Researcher: The target is a daunorubicin resistance protein, a DrrA family ABC transporter ATP-binding protein: MGEYAIEADGLRRTYRSRTGWLRPRRVEVEAVRGIDFAVRRGELFGLLGPNGAGKTTTIKLLNTLLIPTAGRARVCGFDVVTQTREVRRRIGYVFGGDRGLYDRLSGLDNLRYFAELYAVPPRQQRERIGYLLELVGLTGREYERVEGYSRGMRQRLHIARGLLHSPEVLFLDEPSIGVDPVAARELRRTVTNLTAGGTTVLLTTHYMAEADELCDRVAVIADGQIRALGTPAELKRDADTLEDAYVAIVGAAA

The starting design is a 63-residue minibinder: MDDKTVRELIEEFEEGIEKGKLDLGEIIFYTNIIEAKADKENDDETLDRVYEALLKYVRKNRR

Folding the sequences together gives this model.
Amino acid sequence: MGEYAIEADGLRRTYRSRTGWLRPRRVEVEAVRGIDFAVRRGELFGLLGPNGAGKTTTIKLLNTLLIPTAGRARVCGFDVVTQTREVRRRIGYVFGGDRGLYDRLSGLDNLRYFAELYAVPPRQQRERIGYLLELVGLTGREYERVEGYSRGMRQRLHIARGLLHSPEVLFLDEPSIGVDPVAARELRRTVTNLTAGGTTVLLTTHYMAEADELCDRVAVIADGQIRALGTPAELKRDADTLEDAYVAIVGAAA
Amino acid sequence: MDDKTVRELIEEFEEGIEKGKLDLGEIIFYTNIIEAKADKENDDETLDRVYEALLKYVRKNRR
Repeated sequence: MGEYAIEADGLRRTYRSRTGWLRPRRVEVEAVRGIDFAVRRGELFGLLGPNGAGKTTTIKLLNTLLIPTAGRARVCGFDVVTQTREVRRRIGYVFGGDRGLYDRLSGLDNLRYFAELYAVPPRQQRERIGYLLELVGLTGREYERVEGYSRGMRQRLHIARGLLHSPEVLFLDEPSIGVDPVAARELRRTVTNLTAGGTTVLLTTHYMAEADELCDRVAVIADGQIRALGTPAELKRDADTLEDAYVAIVGAAA
Repeated sequence: MDDKTVRELIEEFEEGIEKGKLDLGEIIFYTNIIEAKADKENDDETLDRVYEALLKYVRKNRR
């Protein structure tokens, strides 16, 4: 199937920023400088780069929070500018924070609570919640209060919450920040399970090992531009690690 | 230019619920995005508004 879940064509975003606090001067910042890429349905695709490289701005453009200065994007076959509501209905977004979970409730009760708040049909709730707990690897720990969850377990619960409506595309924004290395392994398994189940995932990260382990393809982004795009193997060529290849890819642009 | 603020998003959300125009996917979209922005800004007042709006949504959909 050559059908794409995400398409970005010449996507650009410039915005004004304030410098200096006493007499601020407006400076135009080119956060995204004409990027092109496409993500296949069911693909685990990574945006890899340092903070400030354009990863967050790219996610905001794709999930309809920001309008492109130039170019266009489609998500689930819908234009992110002219068909905003169609896109929003079909996507999920998960960020790397702790807010939006109820610490004194169990993981199971958190999902029940949000399923009720979202008015998920009652007949579907038990089956959906059970499926999601299994998908994110929280079965067996679901009766424990969230205050006792590790950061990695909280992140997996956030993923389960973001999937209550069965989105076609899930955006994972730096999902491993603050997660210890052992727990990060479980989180990565969860993300792999999502795409094995048919969900398309766009993941942002600055961790080269994460991109190497998880992603079907990776776009290396620096200074708002895609510097390289391919499978981890293609990006590494002769290098032993993606870290080594990354230095060459970003440095060659100098 | 057109970067939506937390305030604009919560107002859209509240209005959409009042008018009965949001489906499940949109409810979850707004909730997750507003929570993410409120987390970055340490804005507990906005989080309270999100959950108050969700309660209103639940009441409308359980009739």

What does the site look like?

Modeller: The binder's second helix runs from a hydrophobic target patch around Tyr118 and Leu164 to Tyr93 and Phe95. Target Arg85, Arg88, Arg89, Arg99 and Arg161 pair with acidic binder residues. The third helix covers target Leu117, and the N-terminal loop meets target Leu65 and Leu66. All structures and effects here are computational predictions, unconfirmed by experiment.

Researcher: What happens with binder mutations glutamate 26 to arginine and phenylalanine 29 to arginine?

Modeller: Glu26 forms salt bridges with target Arg85 and Arg89, while Phe29 rests against target Arg88 and Ile91. The predicted effect is strongly negative, and the starting design remains the incumbent. The variant cannot be placed reliably, plausibly because it brings positive charges to an arginine-rich surface.

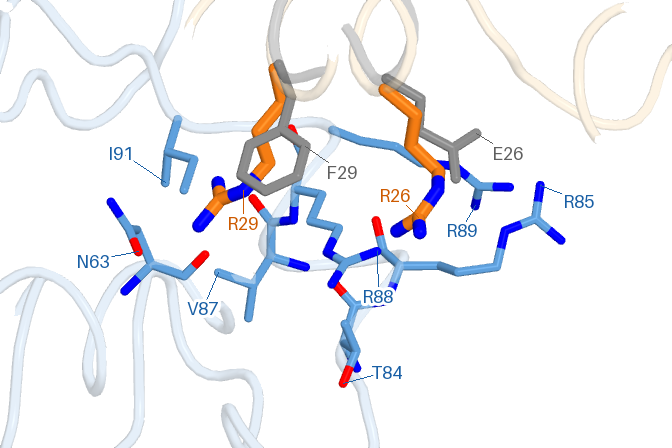
Glutamate 26 to arginine and phenylalanine 29 to arginine are overlaid on the earlier pose, with old side chains gray, new ones orange, and target residues including Arg85, Arg88 and Arg89 blue. Throughout, dashed lines are the polar contacts of just the one model drawn; the text goes by what most predictions agree on, which may be fewer bonds.

Researcher: And aspartate 3 to serine with leucine 55 to methionine?

Modeller: Asp3 touches target Leu66, and Leu55 touches target Leu117. The pair is expected to hurt. Met55 keeps its contact, but Ser3 only grazes the target, so a looser N-terminal loop may be responsible.

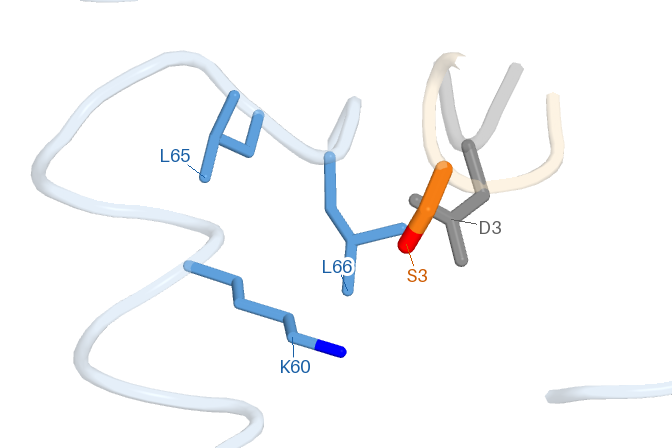
Aspartate 3 to serine is shown beside target Lys60, Leu65 and Leu66.

Researcher: What about leucine 47 to tyrosine and tyrosine 51 to lysine?

Modeller: Leu47 lies against target Arg99, and Tyr51 against target Phe114. The modelled interaction gets stronger, making this the incumbent. Tyr47 stays on Arg99, while Lys51 meets target Tyr102. An aromatic face may suit arginine's flat, charged group, though either mutation could supply the gain.

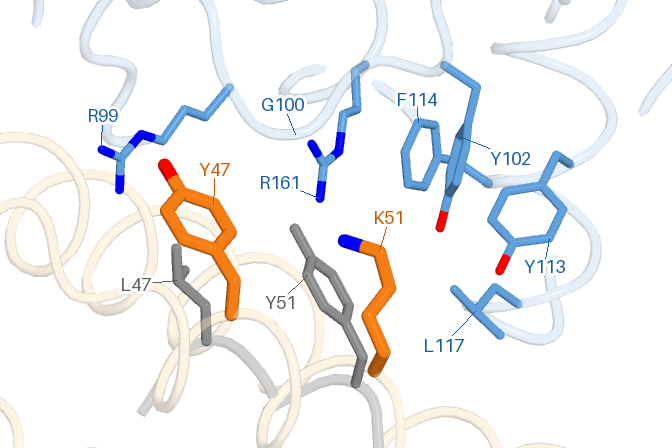
Leucine 47 to tyrosine and tyrosine 51 to lysine appear with target Arg99, Tyr102 and Phe114.

Researcher: Isoleucine 27 to valine, with aspartate 43 to proline?

Modeller: Ile27 contacts target Tyr118, and Asp43 just brushes target Arg99. The predicted effect is negative. Val27 still reaches Tyr118, but binder Asn42 and Asp44 lose their polar links to Arg99, suggesting that proline distorts their loop.

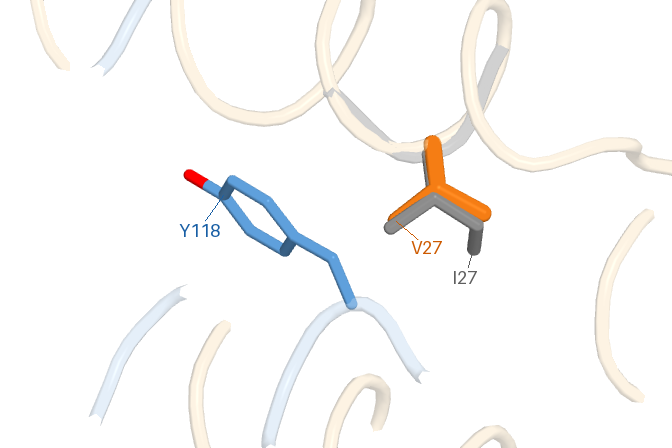
Isoleucine 27 to valine is shown against target Tyr118.

Researcher: How about glutamate 26 to aspartate and asparagine 42 to glycine?

Modeller: Glu26 pairs with target Arg85 and Arg89, and Asn42 hydrogen-bonds to target Arg99. The variant is predicted to be tolerated, without displacing the incumbent. Asp26 pairs with target Arg85 and Arg88, so the arginine cluster seems to accept either acid. Gly42 gives up the hydrogen bond, apparently at little cost.

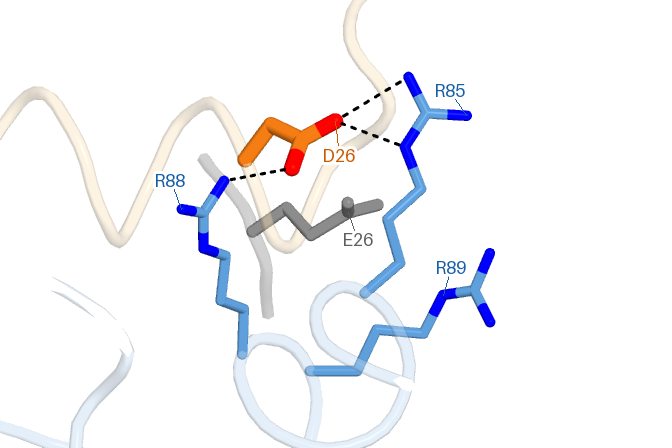
Glutamate 26 to aspartate appears among target Arg85, Arg88 and Arg89.

Researcher: Aspartate 44 to glutamate, plus tyrosine 47 to glutamine?

Modeller: Both original residues hold target Arg99, Asp44 by a salt bridge and Tyr47 by packing. The modelled interaction gets much weaker. Neither replacement keeps a stable contact, which suggests that enclosing this arginine matters.

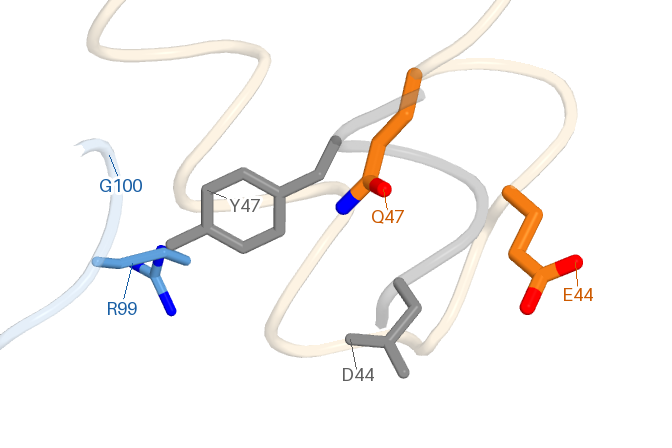
Aspartate 44 to glutamate and tyrosine 47 to glutamine are drawn with target Arg99 and Gly100.

Researcher: What do isoleucine 28 to tyrosine and phenylalanine 29 to leucine do?

Modeller: Ile28 nestles among target Tyr118, Gly162, Leu164 and His165, and Phe29 meets target Arg88 and Ile91. The pair is predicted to be severely damaging. No dependable binding arrangement emerges. Tyrosine may be too bulky for that pocket, and leucine may replace the ring poorly.

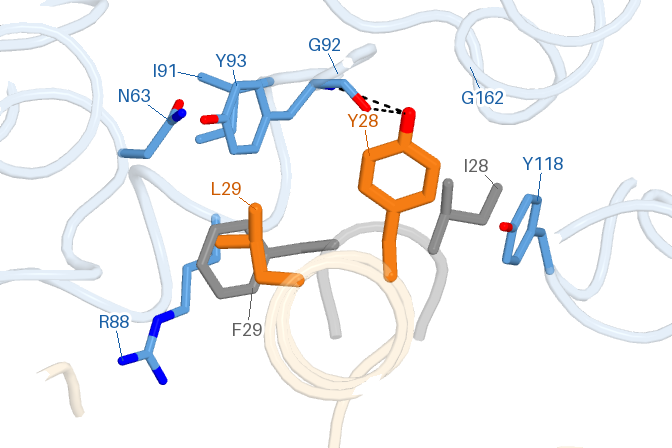
Isoleucine 28 to tyrosine and phenylalanine 29 to leucine appear with target Arg88, Ile91 and Tyr118.

Researcher: And tyrosine 30 to glutamine with asparagine 42 to tryptophan?

Modeller: Tyr30 hydrogen-bonds to target Arg88, and Asn42 to target Arg99. This is expected to hurt badly, and the binder's placement becomes uncertain. Since a variant with Gly42 is tolerated, tryptophan's bulk or the loss of Tyr30 seems a likelier cause than the missing asparagine.

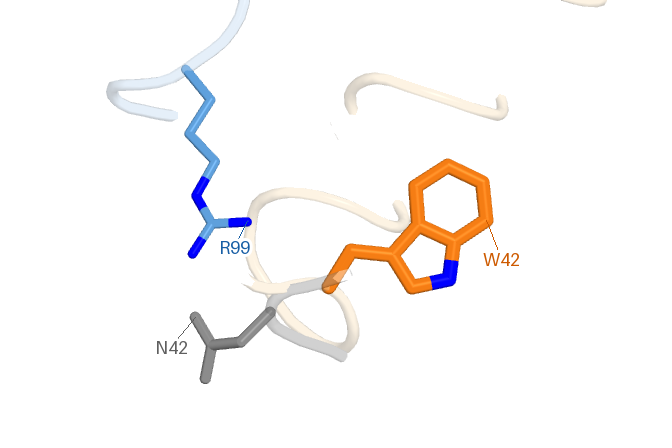
Asparagine 42 to tryptophan is overlaid on the earlier pose near target Arg99.

Researcher: Phenylalanine 29 to tyrosine, with glutamate 35 to aspartate?

Modeller: Phe29 sits on target Arg88 and Ile91, while Glu35 pairs with target Arg161. The predicted effect is strongly negative. Tyr29 trades Ile91 for target Leu65, and binder Glu12 loses its bridge to Arg88. Asp35 retains Arg161 and touches target Phe95. The added hydroxyl or the shorter acid could be shifting the helix.

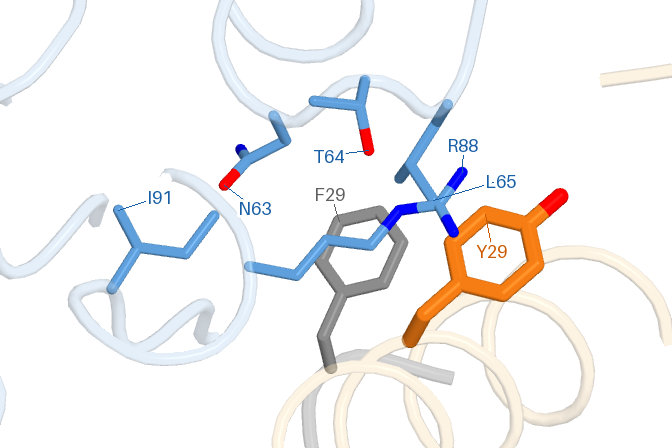
Phenylalanine 29 to tyrosine is shown with target Leu65, Arg88 and Ile91.

Researcher: What about aspartate 3 to glutamate and lysine 21 to isoleucine?

Modeller: In the incumbent, Asp3 pairs with target Lys60, and the backbone of Lys21 hydrogen-bonds to target Arg85. The pair is expected to help and is carried forward. Both links persist, Glu3 also reaches target Leu66, and Ile21 leans on Arg85. Longer reach at position 3 and less positive charge near the arginines may each contribute.

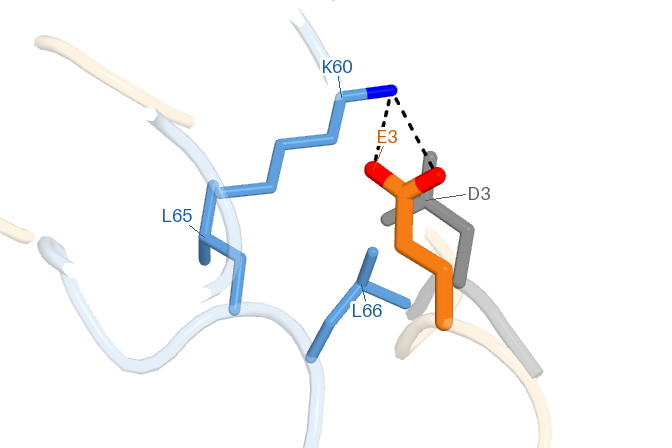
Aspartate 3 to glutamate appears beside target Lys60, Leu65 and Leu66.

Researcher: Glutamate 35 to aspartate, together with aspartate 39 to glutamate?

Modeller: Glu35 bridges to target Arg161, and Asp39 rests on target Arg99. The modelled interaction gets far weaker. Yet Asp35 keeps its bridge, while Glu39 gains one with Arg99 and touches target Phe95 and Gly97. The contacts do not explain this loss.

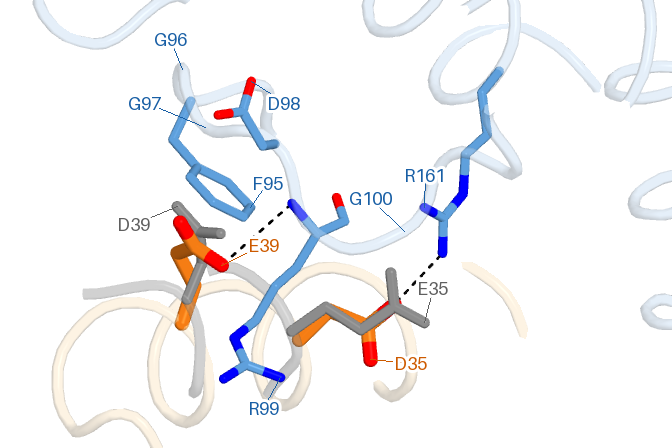
Glutamate 35 to aspartate and aspartate 39 to glutamate are drawn with target Phe95, Arg99 and Arg161.

Researcher: How do lysine 37 to methionine and aspartate 39 to tyrosine fare?

Modeller: Lys37 has no consistent partner, and Asp39 touches target Arg99. The variant is predicted to be advantageous and becomes the incumbent. Tyr39 spreads over target Phe95, Gly97 and Arg99 and hydrogen-bonds to Asp98. That coverage is the likely reason, although Met37, also without a steady partner, could help by removing a positive charge.

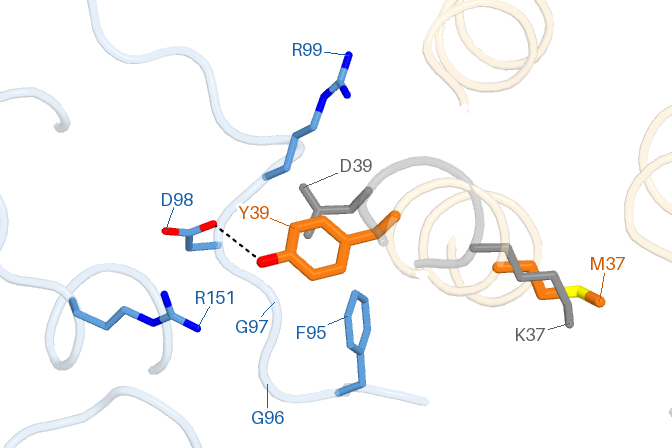
Lysine 37 to methionine and aspartate 39 to tyrosine appear with target Phe95, Asp98 and Arg99.

Researcher: Phenylalanine 29 to tryptophan, with tyrosine 47 to leucine?

Modeller: Phe29 contacts target Arg88 and Ile91, and Tyr47 covers target Arg99. The predicted effect is negative. Leu47 still touches Arg99. Trp29 hydrogen-bonds to target Asn63 and Thr64 but leaves Ile91, and the binder's N-terminal loop loses backbone bonds to target Leu65 and Ile67. The larger ring may dislodge that loop, and losing Tyr47 may add to the cost.

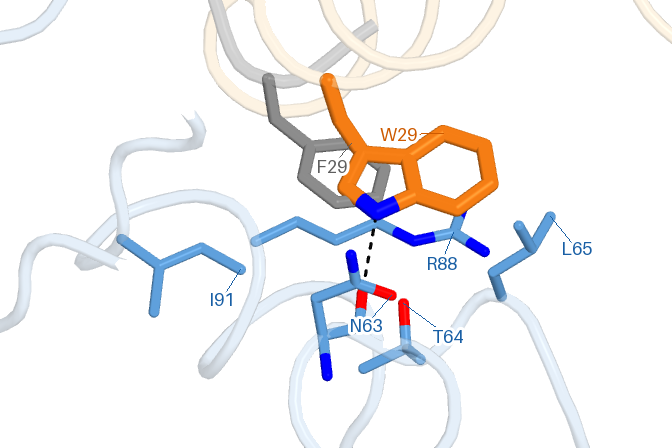
Phenylalanine 29 to tryptophan is shown among target Asn63, Thr64, Leu65 and Arg88.

Researcher: And lysine 4 to arginine with aspartate 44 to glutamate?

Modeller: Lys4 makes a backbone hydrogen bond with target Leu65, close to the like charge of target Arg88. Asp44 pairs with target Arg99. The modelled interaction is essentially unchanged, so the incumbent stays. Both replacements preserve these contacts. Glu44 is acceptable here, which points to Gln47 as the likelier problem in their earlier pairing.

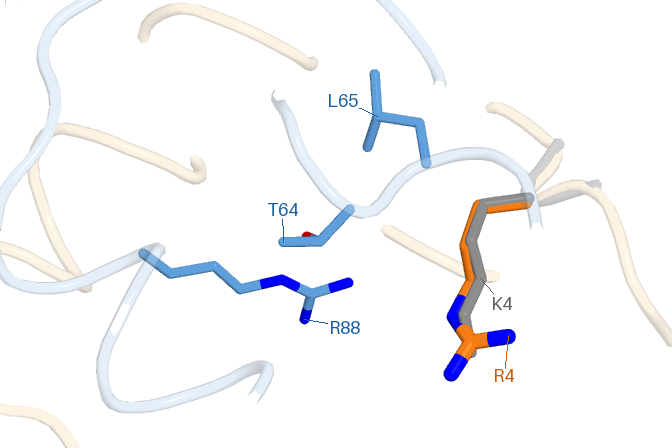
Lysine 4 to arginine appears near target Thr64, Leu65 and Arg88.

Researcher: Aspartate 2 to glutamate, plus lysine 51 to arginine?

Modeller: Asp2 pairs with target Arg13 and shares a backbone bond with target Ile67, while Lys51 skims target Tyr102 and Tyr113. The predicted effect is about neutral, and neither mutation is kept. Glu2 retains both links. Arg51 hydrogen-bonds to target Gly100 and Tyr102, but repulsion from nearby target Arg161 may cancel the benefit.

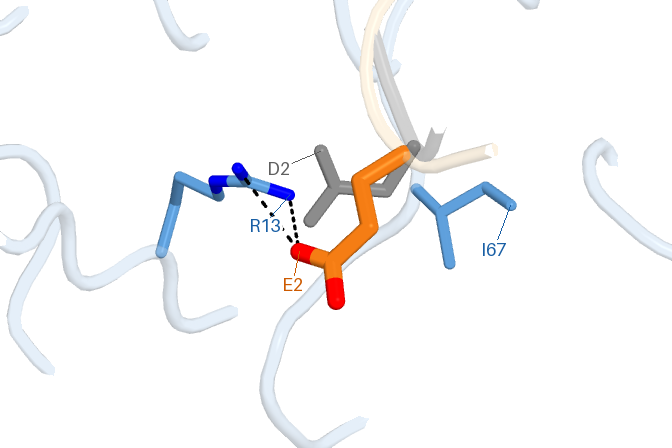
Aspartate 2 to glutamate is drawn with target Arg13 and Ile67.

Researcher: What about glutamate 3 to aspartate and tyrosine 39 to aspartate?

Modeller: Glu3 contacts target Lys60 and Leu66, and Tyr39 covers target Phe95, Gly97, Asp98 and Arg99. The pair is expected to hurt. Asp3 keeps the same partners, whereas Asp39 retains only Arg99, so the missing ring is the more probable cause.

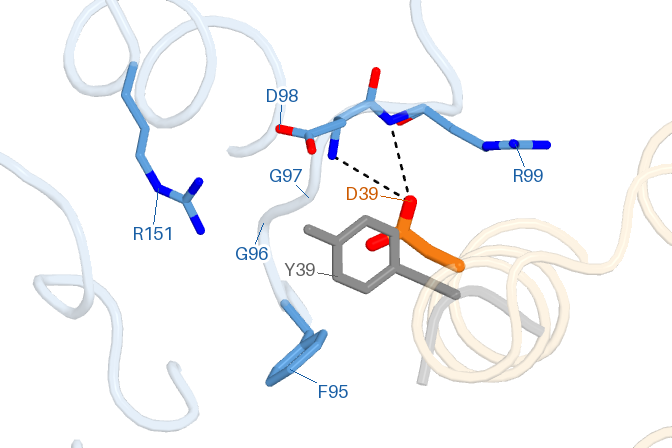
Tyrosine 39 to aspartate appears with target Phe95, Gly97, Asp98 and Arg99.

Researcher: Phenylalanine 29 to tryptophan, with tyrosine 39 to tryptophan?

Modeller: Phe29 lies on target Arg88 and Ile91, and Tyr39 combines packing around target Phe95 with a hydrogen bond to target Asp98. The modelled interaction gets weaker. Trp39 keeps the packing without that bond. Trp29 again leaves Ile91, and the N-terminal backbone bonds again disappear, supporting the idea that it is too large.

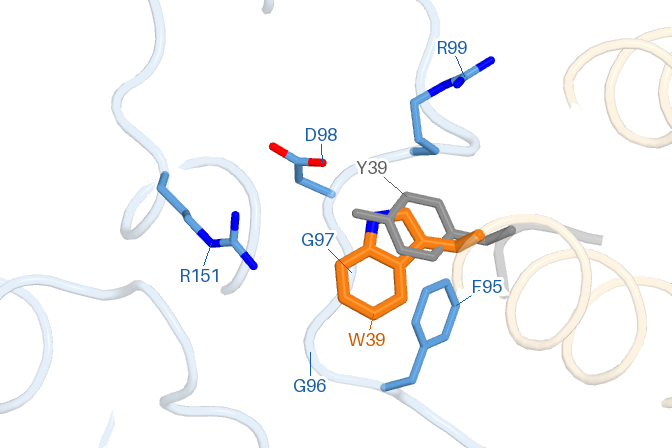
Tyrosine 39 to tryptophan is shown beside target Phe95, Asp98 and Arg99.

Researcher: And isoleucine 33 to proline with glutamate 35 to aspartate?

Modeller: Ile33 touches target Leu65 and Tyr93, and Glu35 pairs with target Arg161. The variant is predicted to be highly damaging. Asp35 keeps the bridge, but Pro33 loses the isoleucine's contacts and probably disturbs the helix. Asp35 may share the blame, since every variant containing it fares much worse.

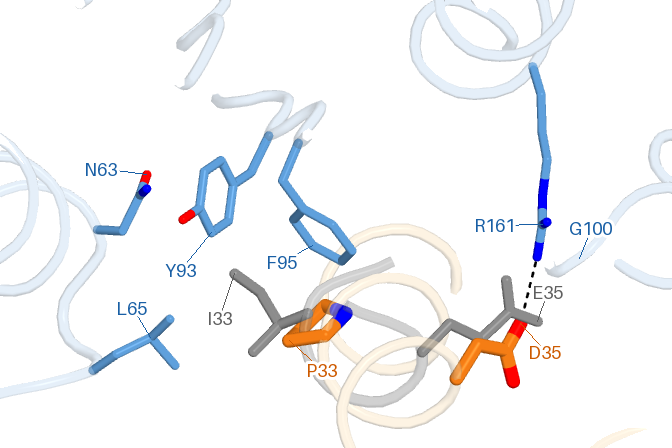
Isoleucine 33 to proline and glutamate 35 to aspartate appear with target Leu65, Tyr93 and Arg161.

Researcher: Which design is best overall?

Modeller: The incumbent carrying Glu3, Ile21, Met37, Tyr39, Tyr47 and Lys51: MDEKTVRELIEEFEEGIEKGILDLGEIIFYTNIIEAMAYKENDDETYDRVKEALLKYVRKNRR

Its interface is confidently predicted, and the modelled interaction is much stronger than at the start.

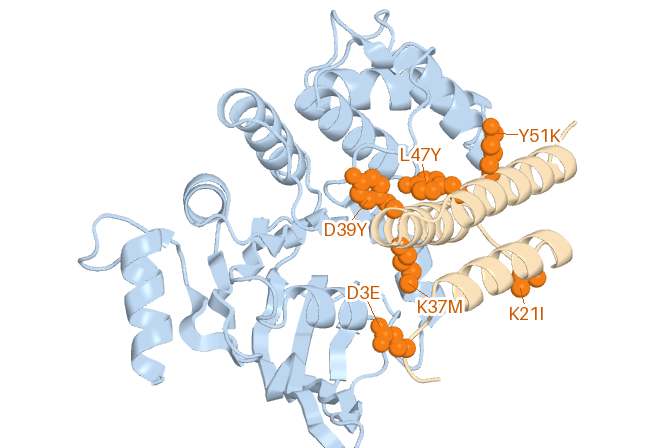
The final complex shows the target in pale blue and the binder in pale orange, with side chains that differ from the start as orange spheres.

Researcher: What does this target want from a binder?

Modeller: The mutations come in pairs, so individual preferences are inferences. The predictions favor an intact second helix, with hydrophobic Leu24, Ile27 and Ile28 around target Tyr118, Phe29 against target Arg88 and Ile91, and Ile33 on target Leu65 and Tyr93. Binder Leu54, Tyr57 and Val58 extend that surface over target Leu117 to Ala119.

They also favor acids facing the target's positive charges: Glu3 at Lys60, either acid at position 26 by Arg85, Glu35 at Arg161, and either acid at position 44 by Arg99. Binder tyrosines at 39 and 47 suit the target's Arg99 loop, with Tyr39 offering both a ring and a hydrogen bond.

The predictions argue against positive charge facing the arginine cluster, larger rings at binder positions 28 and 29, a shorter acid at 35, glutamine at 47, and proline at 33 or 43. They do not reliably reward added hydrogen bonds when existing packing is disturbed.